The target is a cyclic nucleotide-binding domain-containing protein.

Target sequence: MNIKIRNGIQVEANGGLIVEQAWLQYASGPLVRDGNIINVGEKIKIHLIIQGWKGMNDVISIGASERITTDEGQCLLEATDMFADYATLSLQAVQKISLSAVIDNIDRLVDYFKVDFRIWSKMYREQEITGYYQFHI

Starting minibinder sequence: MELINMTLEELLELAKEELSGEDYKEFYNIYKALSEEYDDEEELIEEVQSYLKYFLDGQRVEV

Computed backbone of the complex, before any changes:
């Protein structure tokens, strides 16, 4: 198994989960280049390829959270459960998860932004991924 | 689907034939960036294969 993590993304996977790949990409299509300098107002996605989810009858219920903070700790965005309104999902589909983020309103005095994320099983509590990435404008 | 031993041309043609227009656009942008990063064709092919598998296996979840 080849682990391919781009963009300095940090991940910790628990409960038998493995993050096989992760990278940043603009929703418009282009990859975010190493160095993670992005355009204000453009939506980016972190893509993750994940192995090891436990399911029941080929379905799973998951949650995901994101928190965007500035280098001084100011919270710009917090999503507690991005899957709150979702029913169960295909076990196969959750091997490939993307989480979106966008910064619309920016203070140019910020050195960097940090996105903390978490993805967890609502059915098998030991299974979770936590991580973060950073970007500049 | 098994992508091993495919040439770069074969991988690109498969992507064009099998992916939706939106998925193909995303894949092609990845391929373009990778082609600028890798001088060795064998390494480029391995990277392209990895990303193409992400798009070809159908189901995924975005939020």
């Amino acid at each position: 198994m080849n682990i391919k993590i781009r963009n300095g993304i940090q991940v910790e996977a628990n409960g038998g989960l493995i993050v096989e790949q992760a990278w940043l990409q603009y929703a418009s299509g282009p990859l975010v280049r190493d160095g993670n300098i992005i355009n204000v107002g453009e939506k980016i996605k972190i893509h993750l390829i994940i192995q090891g989810w436990k399911g029941m009858n080929d379905v799973i219920s998951i949650g995901a959270s994101e928190r965007i903070t500035t280098d001084e700790g100011q919270c710009l965005l917090e999503a507690t459960d991005m899957f709150a309104d979702y029913a169960t999902l295909s076990l196969q589909a959750v091997q490939k998860i993307s989480l979106s983020a966008v910064i619309d309103n920016i203070d140019r005095l910020v050195d960097y932004f940090k996105v903390d994320f978490r993805i967890w099983s609502k059915m098998y509590r030991e299974q979770e991924i936590t991580g973060y990435y950073q970007f500049h404008i | 689907m098994e992508l091993i031993n495919m040439t770069l041309e074969e991988l690109l043609e498969l992507a064009k034939e099998e992916l939706s227009g939106e998925d193909y656009k995303e894949f092609y942008n990845i391929y373009k960036a990778l082609s600028e990063e890798y001088d060795d064709e064998e390494e480029l092919i391995e990277e392209v294969q990895s990303y193409l598998k992400y798009f070809l296996d159908g189901q995924r979840v975005e939020v």

All structures and outcomes described here are computed predictions, plausible but unverified by measurement.

Could you tell me whether the binder edits Ser20Asn, Asn29Ala and Asp57Ser tend to improve or spoil binding?

They are predicted to do neither, and the starting design remains the parent sequence. Positions 20 and 57 lie in loops, and position 29 is in the second helix. Neither design can be placed on the target with confidence, so there are no reliable contacts to compare.

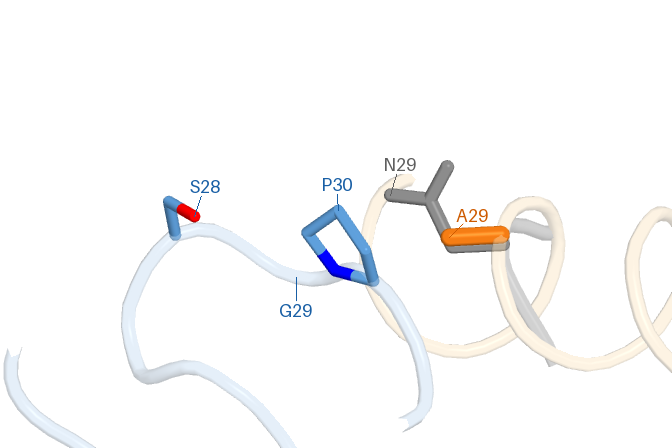
Asn29Ala is shown near target Ser28, Gly29 and Pro30, with the old side chain in gray, the new one in orange and the target's residues in blue. Only one of the repeated predictions is pictured each time, with dashes for its possible hydrogen bonds; only those that persist from model to model count as bonds in the text.

Relative to the parent sequence, is the variant with Tyr51Asn and Lys53Asn a tighter or a looser binder?

Looser, by prediction, and the edits are dropped. The third helix trades an aromatic ring and a long, positively charged side chain for small amides. That may remove useful packing surface, though the binding mode is uncertain both before and after.

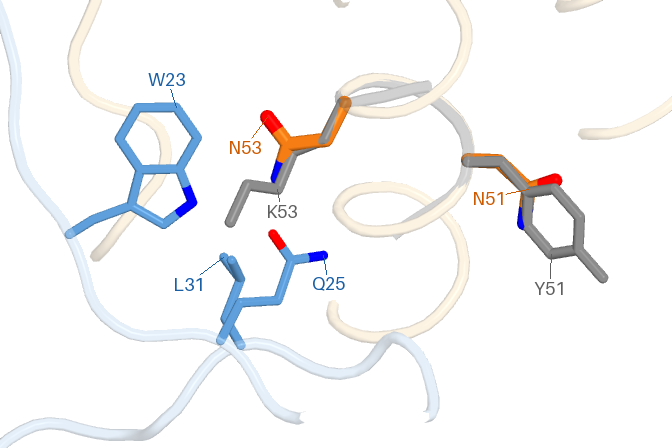
Tyr51Asn and Lys53Asn are shown with target Trp23, Gln25 and Leu31, with the old binder laid onto the new pose.

Hypothetically, would Tyr54Leu and Val61Tyr make this binder worse or better?

Worse, according to the model, so neither is kept. Position 54 in the third helix stays hydrophobic but loses its ring and hydroxyl, while position 61 in the binder's strand becomes much bulkier. Without a dependable pose, contacts cannot explain the result.

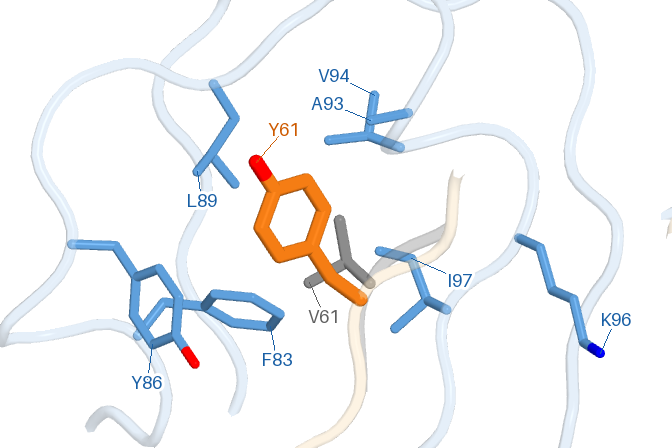
Val61Tyr is shown among target Phe83, Tyr86, Val94 and Ile97.

How would you describe the impact of Glu37Gln, Tyr54Met and Arg60Glu on binding?

Negative, the prediction suggests, and the parent sequence stands. The edits remove a charge from the second helix, swap a ring for a flexible chain in the third, and reverse a charge in a loop. The binder still has no settled position on the target, and no single edit can be blamed.

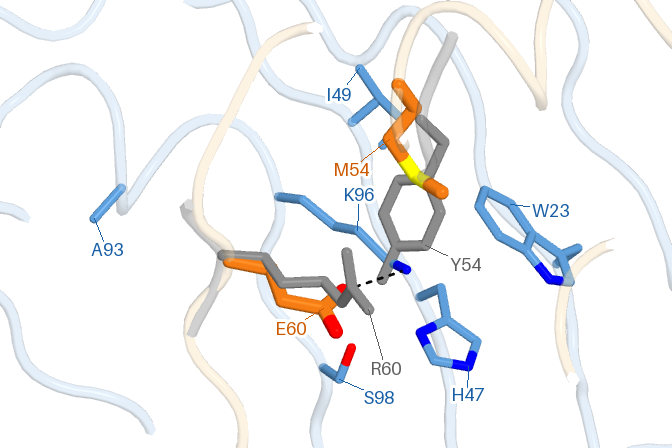
Tyr54Met and Arg60Glu are shown with target Trp23, His47, Ile49 and Lys96.

Is the variant with Tyr51Ser and Tyr54Lys worse at binding than the parent sequence?

Yes, it is predicted to be worse and is set aside. These tyrosines sit about a turn apart on the third helix, so polar replacements remove a patch of aromatic surface. That is a plausible cost, although no trustworthy contacts confirm it.

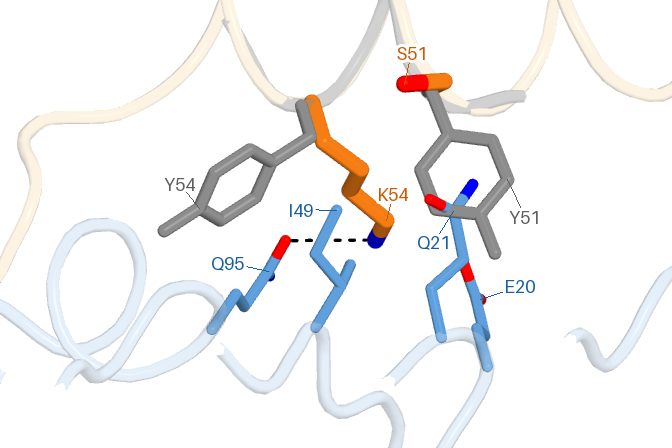
Tyr54Lys and Tyr51Ser are shown with target Glu20, Gln21, Ile49 and Gln95, with the old binder laid onto the new pose.

Could you let me know whether Ile30Trp and Glu37Phe tend to improve or spoil binding?

They tend to spoil it in the model and are not carried forward. Both put large rings on the second helix, yet the binder's placement stays unresolved. Simply adding aromatic bulk does not appear to be enough.

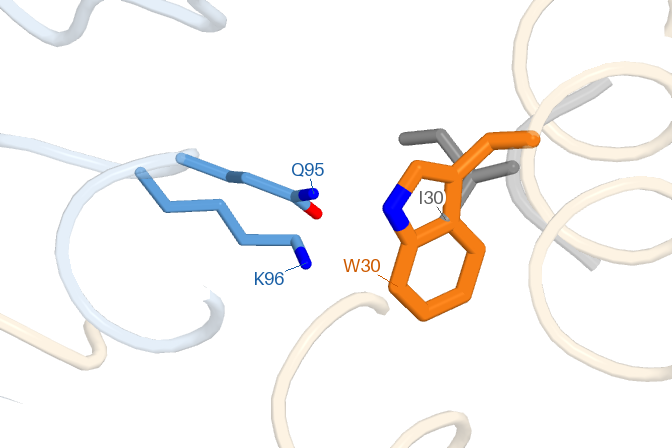
Ile30Trp is shown with target Gln95 and Lys96, with the old binder laid onto the new pose.

Compared with the parent sequence, does the variant with Asp57Ser and Val61Ile bind more tightly or more loosely?

Neither, as its predicted binding is about the same, and the parent sequence stays. The loop loses a negative charge, and the strand keeps a branched hydrophobic side chain that is one carbon larger. These mild edits leave the binding mode undefined.

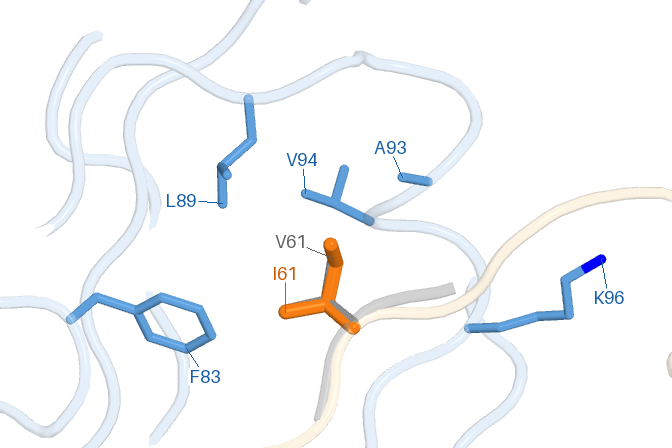
Val61Ile is shown with target Phe83, Leu89, Ala93, Val94 and Lys96.

Would Asn29Lys and Tyr54Ala, in principle, make binding worse or better?

Worse, by prediction, and both are discarded. There is again no reliable pose to interpret. Variants replacing binder Tyr54 with leucine, methionine, lysine and alanine all fare worse, which suggests that the tyrosine matters, though each carries other edits too.

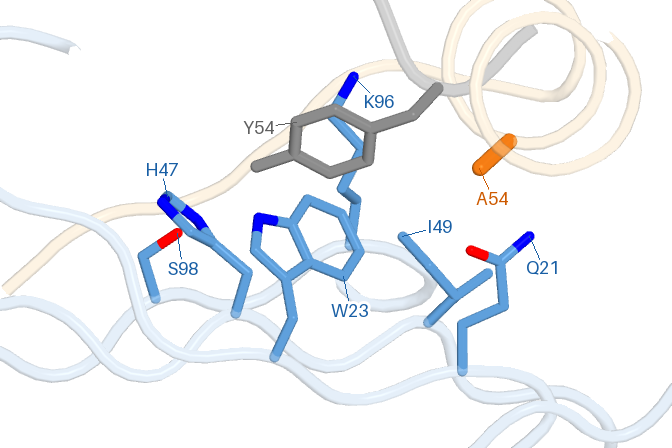
Tyr54Ala is shown with target Trp23, His47, Ile49 and Lys96.

What impact do Ala33Ser and Ser50Phe have on binding?

A strongly positive one is predicted, and this variant becomes the parent sequence. Where there was no credible pose, there is now a defined interface. Binder Ser33, in the second helix, rests against target Leu31 and hydrogen bonds to its backbone, a bond that alanine's methyl group cannot make. Binder Phe50, in the third helix, lies against target Gln21, Trp23 and Ile49, offering far more nonpolar surface than serine. Each helix may thus gain a foothold, but the two contributions cannot be separated.

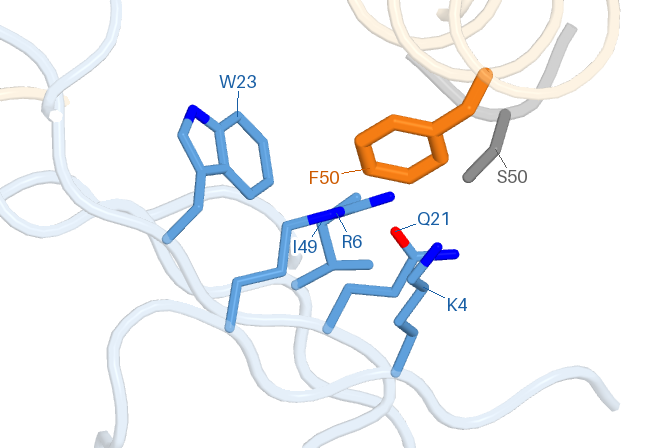
Ser50Phe is shown with target Lys4, Arg6, Gln21, Trp23 and Ile49.

Is the variant with Glu47Trp and Asp57Trp a worse binder than the parent sequence?

Yes, it is predicted to be far worse and is rejected. In the parent sequence, Glu47 on the third helix forms salt bridges with target Lys4 and Arg6, and loop residue Asp57 has a backbone hydrogen bond with target Lys96. With the tryptophans, the defined pose disappears. Tryptophan cannot complement that positive patch as glutamate does, and its bulk at position 57 may disturb the loop, so either edit could be responsible.

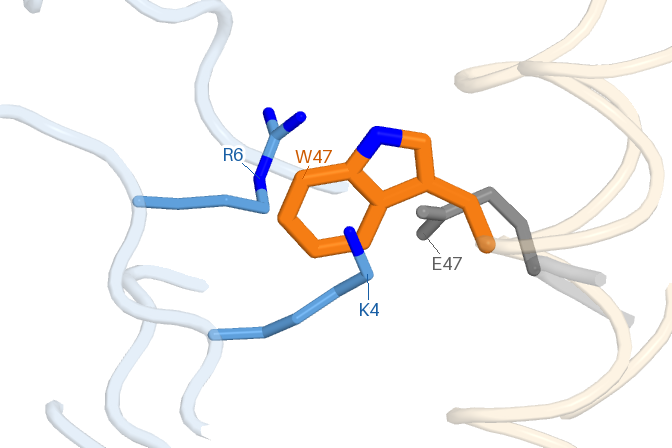
Glu47Trp is shown with target Lys4 and Arg6.

Can you say whether Phe50Arg and Tyr51Phe tend to improve or spoil binding?

They tend to improve predicted binding, and both enter the parent sequence. On the third helix, Phe50 touches target Gln21, Trp23 and Ile49, whereas Arg50 lies along target Lys4 and Gln21. Binder Phe51 keeps the tyrosine's contacts with target Trp23 and Leu31, and a ring without a hydroxyl may suit these nonpolar neighbors better. The contacts do not fully explain the gain, since binder Glu47 also loses its salt bridge to target Arg6.

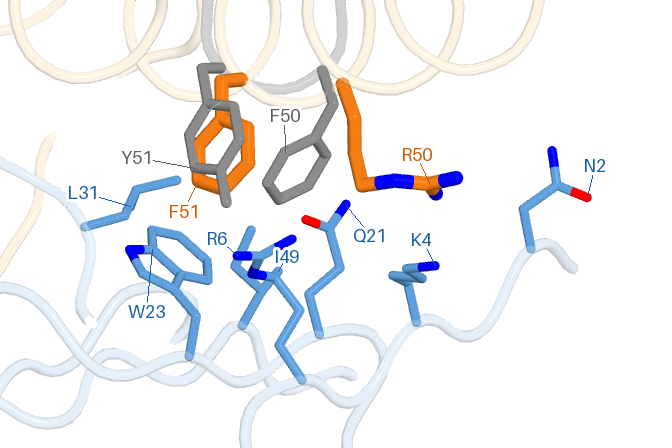
Phe50Arg and Tyr51Phe are shown with target Lys4, Gln21, Trp23, Leu31 and Ile49.

Relative to the parent sequence, is the variant with Ile30Thr and Glu37Asp tighter or looser?

Looser, as modelled, so these second-helix edits are dropped. Binder Ile30 sits against target Gln25 and Leu31, and the smaller threonine keeps the Leu31 contact while hydrogen bonding to Gln25. Binder Glu26, however, loses its own bond to that glutamine.

Shortening the acid at position 37 moves its salt bridge from target Arg6 to Arg33 and ends a close approach to the negative target Asp34. Target Arg6 now pairs with binder Glu47 and touches binder Phe51, but also comes near the positive binder Arg50. Reduced packing and this repulsion may outweigh the gains, though the picture is mixed.

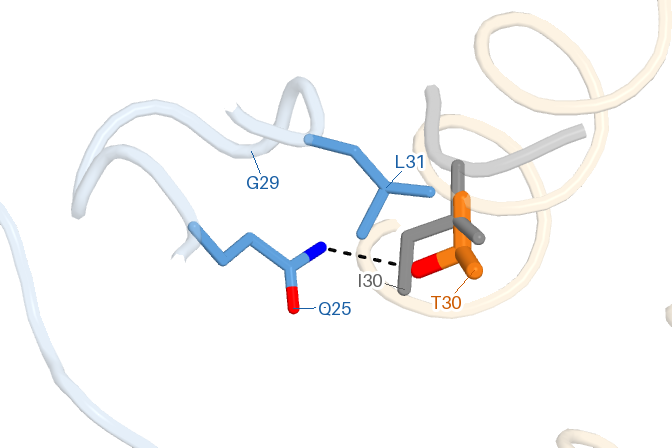
Ile30Thr is shown with target Gln25, Gly29 and Leu31.

Hypothetically, would Asn29Ser and Gln59Glu leave the binder worse or better at binding?

Far better, according to the prediction, and both are carried forward. In the second helix, Ser29 meets target Gly29 as the asparagine did, with a smaller side chain. In the loop before the strand, Glu59 keeps the glutamine's contact with target Ala93 and adds a hydrogen bond to target Ser90, for which a carboxylate is a good acceptor. Nearby, binder Val61 gains contact with target Val94. A better-seated loop and strand may underlie the gain, although neither edit is tested alone.

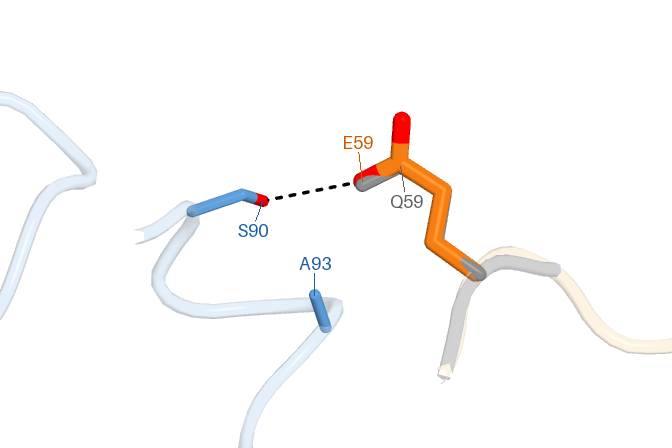
Gln59Glu is shown with target Ser90 and Ala93.

How would you describe the effect of Ser29Ala and Lys53Gly on binding?

Negative, the model suggests, and the parent sequence is retained. Binder Ala29 keeps the serine's contact with target Gly29 and adds target Pro30, while position 53 only grazes target Lys96 as either lysine or glycine. These contacts do not account for the loss. One possibility is that the flexible glycine destabilizes the third helix right beside Tyr54.

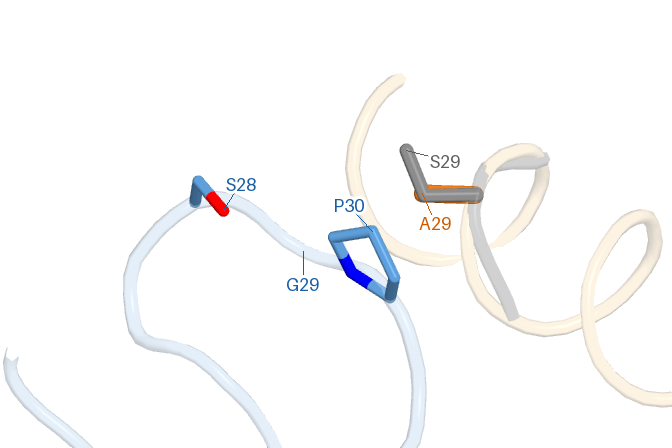
Ser29Ala is shown with target Ser28, Gly29 and Pro30.

Does the variant with Ile30Phe, Tyr38Gln and Asp57Trp bind worse than the parent sequence?

Yes, it is expected to bind far worse and is not kept. Beforehand, binder Ile30 fits against target Gln25 and Leu31, loop residue Tyr38 brushes target Lys4 and Arg6, and binder Asp57 has its backbone hydrogen bond with target Lys96. Afterward, the binder cannot be placed reliably. Both variants containing Asp57Trp lose their pose, which casts suspicion on that edit, but a rigid ring at position 30 could also crowd the interface.

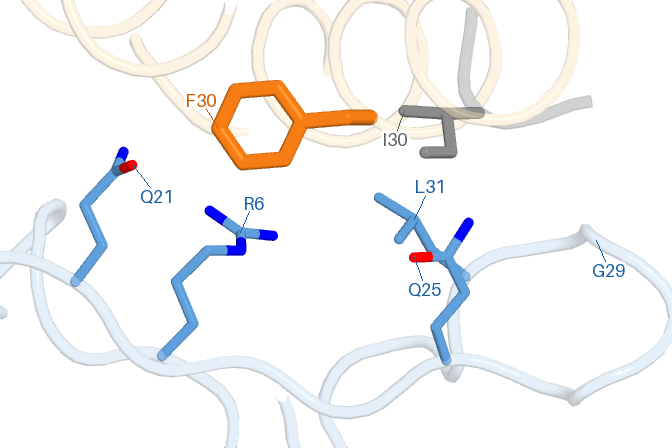
Ile30Phe is shown with target Gln25, Gly29 and Leu31.

Could you tell me whether Tyr38Glu and Arg60Trp tend to help or harm binding?

They are predicted to harm it greatly, and both loop edits are dropped. Binder Glu38 has no lasting contact where the tyrosine lightly touched target Lys4 and Arg6. Binder Arg60 leans on target Lys96, whereas Trp60 spreads across target Trp23, His47, Ile49, Lys96 and Ile97.

Elsewhere, binder Arg50, Phe51 and Tyr54 lose their packing against target Lys4, Leu31 and Lys96, respectively. New hydrogen bonds join binder Tyr54 to target Glu20 and the binder's Gly58 backbone to target Lys96, and binder Val61 reaches target Ala93. The tryptophan seems to compete with the third helix for the same surface, costing more than it adds.

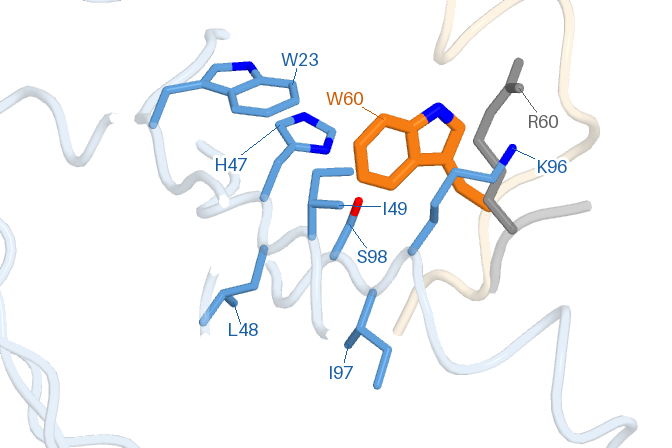
Arg60Trp is shown with target Trp23, His47, Ile49, Lys96 and Ile97.

Next to the parent sequence, is the variant with Glu26Thr and Leu34Trp a tighter or a looser binder?

Much looser, by prediction, so it is set aside. Both edits lie in the second helix. Binder Thr26 retains the glutamate's hydrogen bond to target Gln25 and also touches target Trp23. Binder Leu34 rests on target Leu31, but Trp34 instead meets target Ile3 and Gln21 and hydrogen bonds to the Ile3 backbone.

The pose shifts as well. Binder Ser29 moves from target Gly29 to Leu31, binder Ile30 from target Gln25 to Trp23, and binder Ser33 trades its bond to the target's Leu31 backbone for one to Arg6. The tryptophan may be too large for the leucine's place, pushing the helix out of alignment.

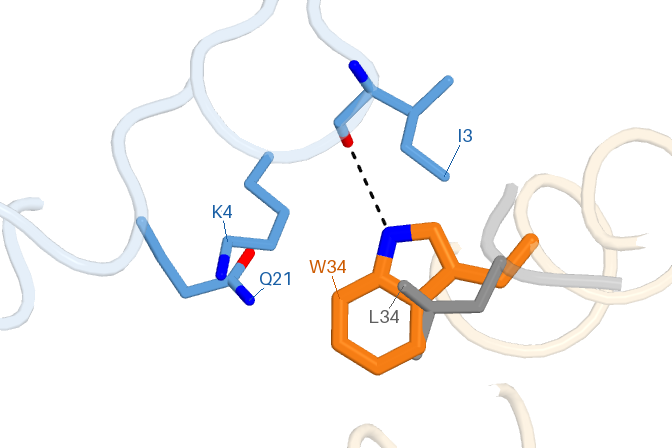
Leu34Trp is shown with target Ile3, Lys4 and Gln21, with the old binder laid onto the new pose.

In theory, would Glu59Leu and Glu62Phe make binding worse or better?

Far worse, in the model, and the glutamates stay. Binder Glu59 hydrogen bonds to target Ser90 and touches Ala93, while leucine, unable to make that bond, lies against target Gln95 and Lys96. In the strand, Glu62 contacts target Lys45 and Ser98 and forms a salt bridge with the lysine, but Phe62 only skims target Tyr86 and Ser98.

Binder Tyr54 also gives up target Trp23 and Lys96 for Glu20 and Gln21, and binder Val63 picks up target Leu99. The acids' polar interactions probably help align this end of the binder in a way that hydrophobic replacements cannot.

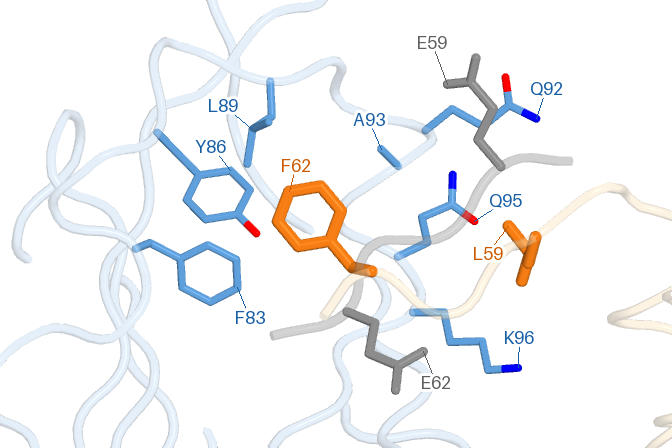
Glu62Phe and Glu59Leu are shown with target Tyr86, Ala93, Gln95 and Lys96.

How would you describe the impact of Lys16Arg, Ser35Val and Glu37Met on binding?

Positive, the prediction indicates, and all three join the parent sequence. Position 16 in the first helix and position 35 in the second have no persistent target contact before or after. Binder Glu37 forms a salt bridge with target Arg6, whereas Met37 lies against target Arg33, and binder Phe51 gains contact with Arg6. Methionine suits the nonpolar stem of an arginine, and removing the acid may free target Arg6 to meet the ring. The other two edits could contribute indirectly, so the credit stays with the group.

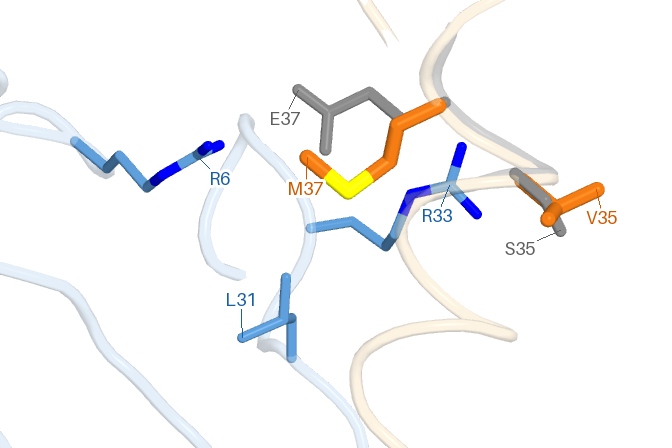
Glu37Met and Ser35Val are shown with target Arg6, Leu31 and Arg33.

Which design comes out best overall?

This last variant does, and it is predicted to bind far better than the start, with a confidently modelled interface. It carries Lys16Arg, Asn29Ser, Ala33Ser, Ser35Val, Glu37Met, Ser50Arg, Tyr51Phe and Gln59Glu.

Final sequence: MELINMTLEELLELAREELSGEDYKEFYSIYKSLVEMYDDEEELIEEVQRFLKYFLDGERVEV

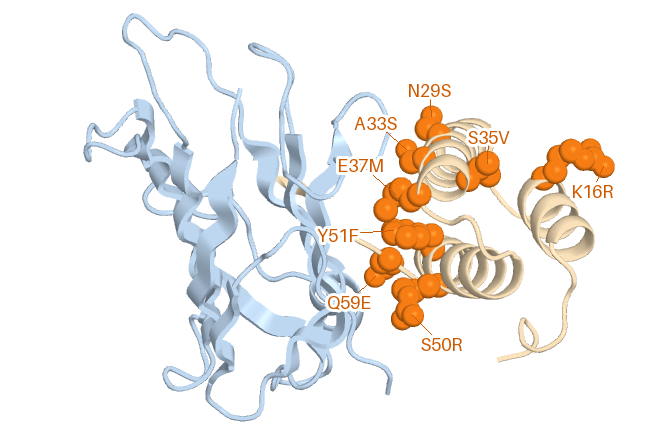
The whole final complex is shown with the target in pale blue, the binder in pale orange and the side chains that differ from the start as orange spheres.

What does this target want from a binder?

The predictions favor two helices laid against the target, followed by a loop and a short strand. On the second helix, they favor small serines at 29 and 33, the latter bonding to the backbone of target Leu31, with medium-sized hydrophobic Ile30 and Leu34 around that same leucine. Binder Glu26 hydrogen bonds to target Gln25, while binder Glu36 and Met37 engage target Arg33 through charge and packing.

On the third helix, they favor an acid at 47 facing target Lys4 and Arg6, phenylalanine at 51 against target Arg6, Trp23 and Leu31, and tyrosine at 54, which meets target Trp23, Ile49 and Lys96 and hydrogen bonds to His47. Position 50 appears to want a side chain large enough to reach target Gln21, and arginine is accepted despite the positive charges nearby.

In the loops, binder Tyr38 hydrogen bonds to target Arg6, and binder Asp57 and Arg60 contact target Lys96. Glutamates at 59 and 62 are favored for target Ser90 and Lys45. Binder Val61 and Val63 pair backbone to backbone with target Lys96, Ser98 and Ser100, while their side chains cover the hydrophobic patch around target Phe83.

The predictions disfavor variants that replace Tyr54, make position 51 small and polar, put glycine at 53, or exchange the acids at 47, 59 and 62 for hydrophobic residues. Large rings at 30, 34, 57 or 60 also fare poorly, even where they add contacts. Because every variant combines edits, each of these preferences remains an inference.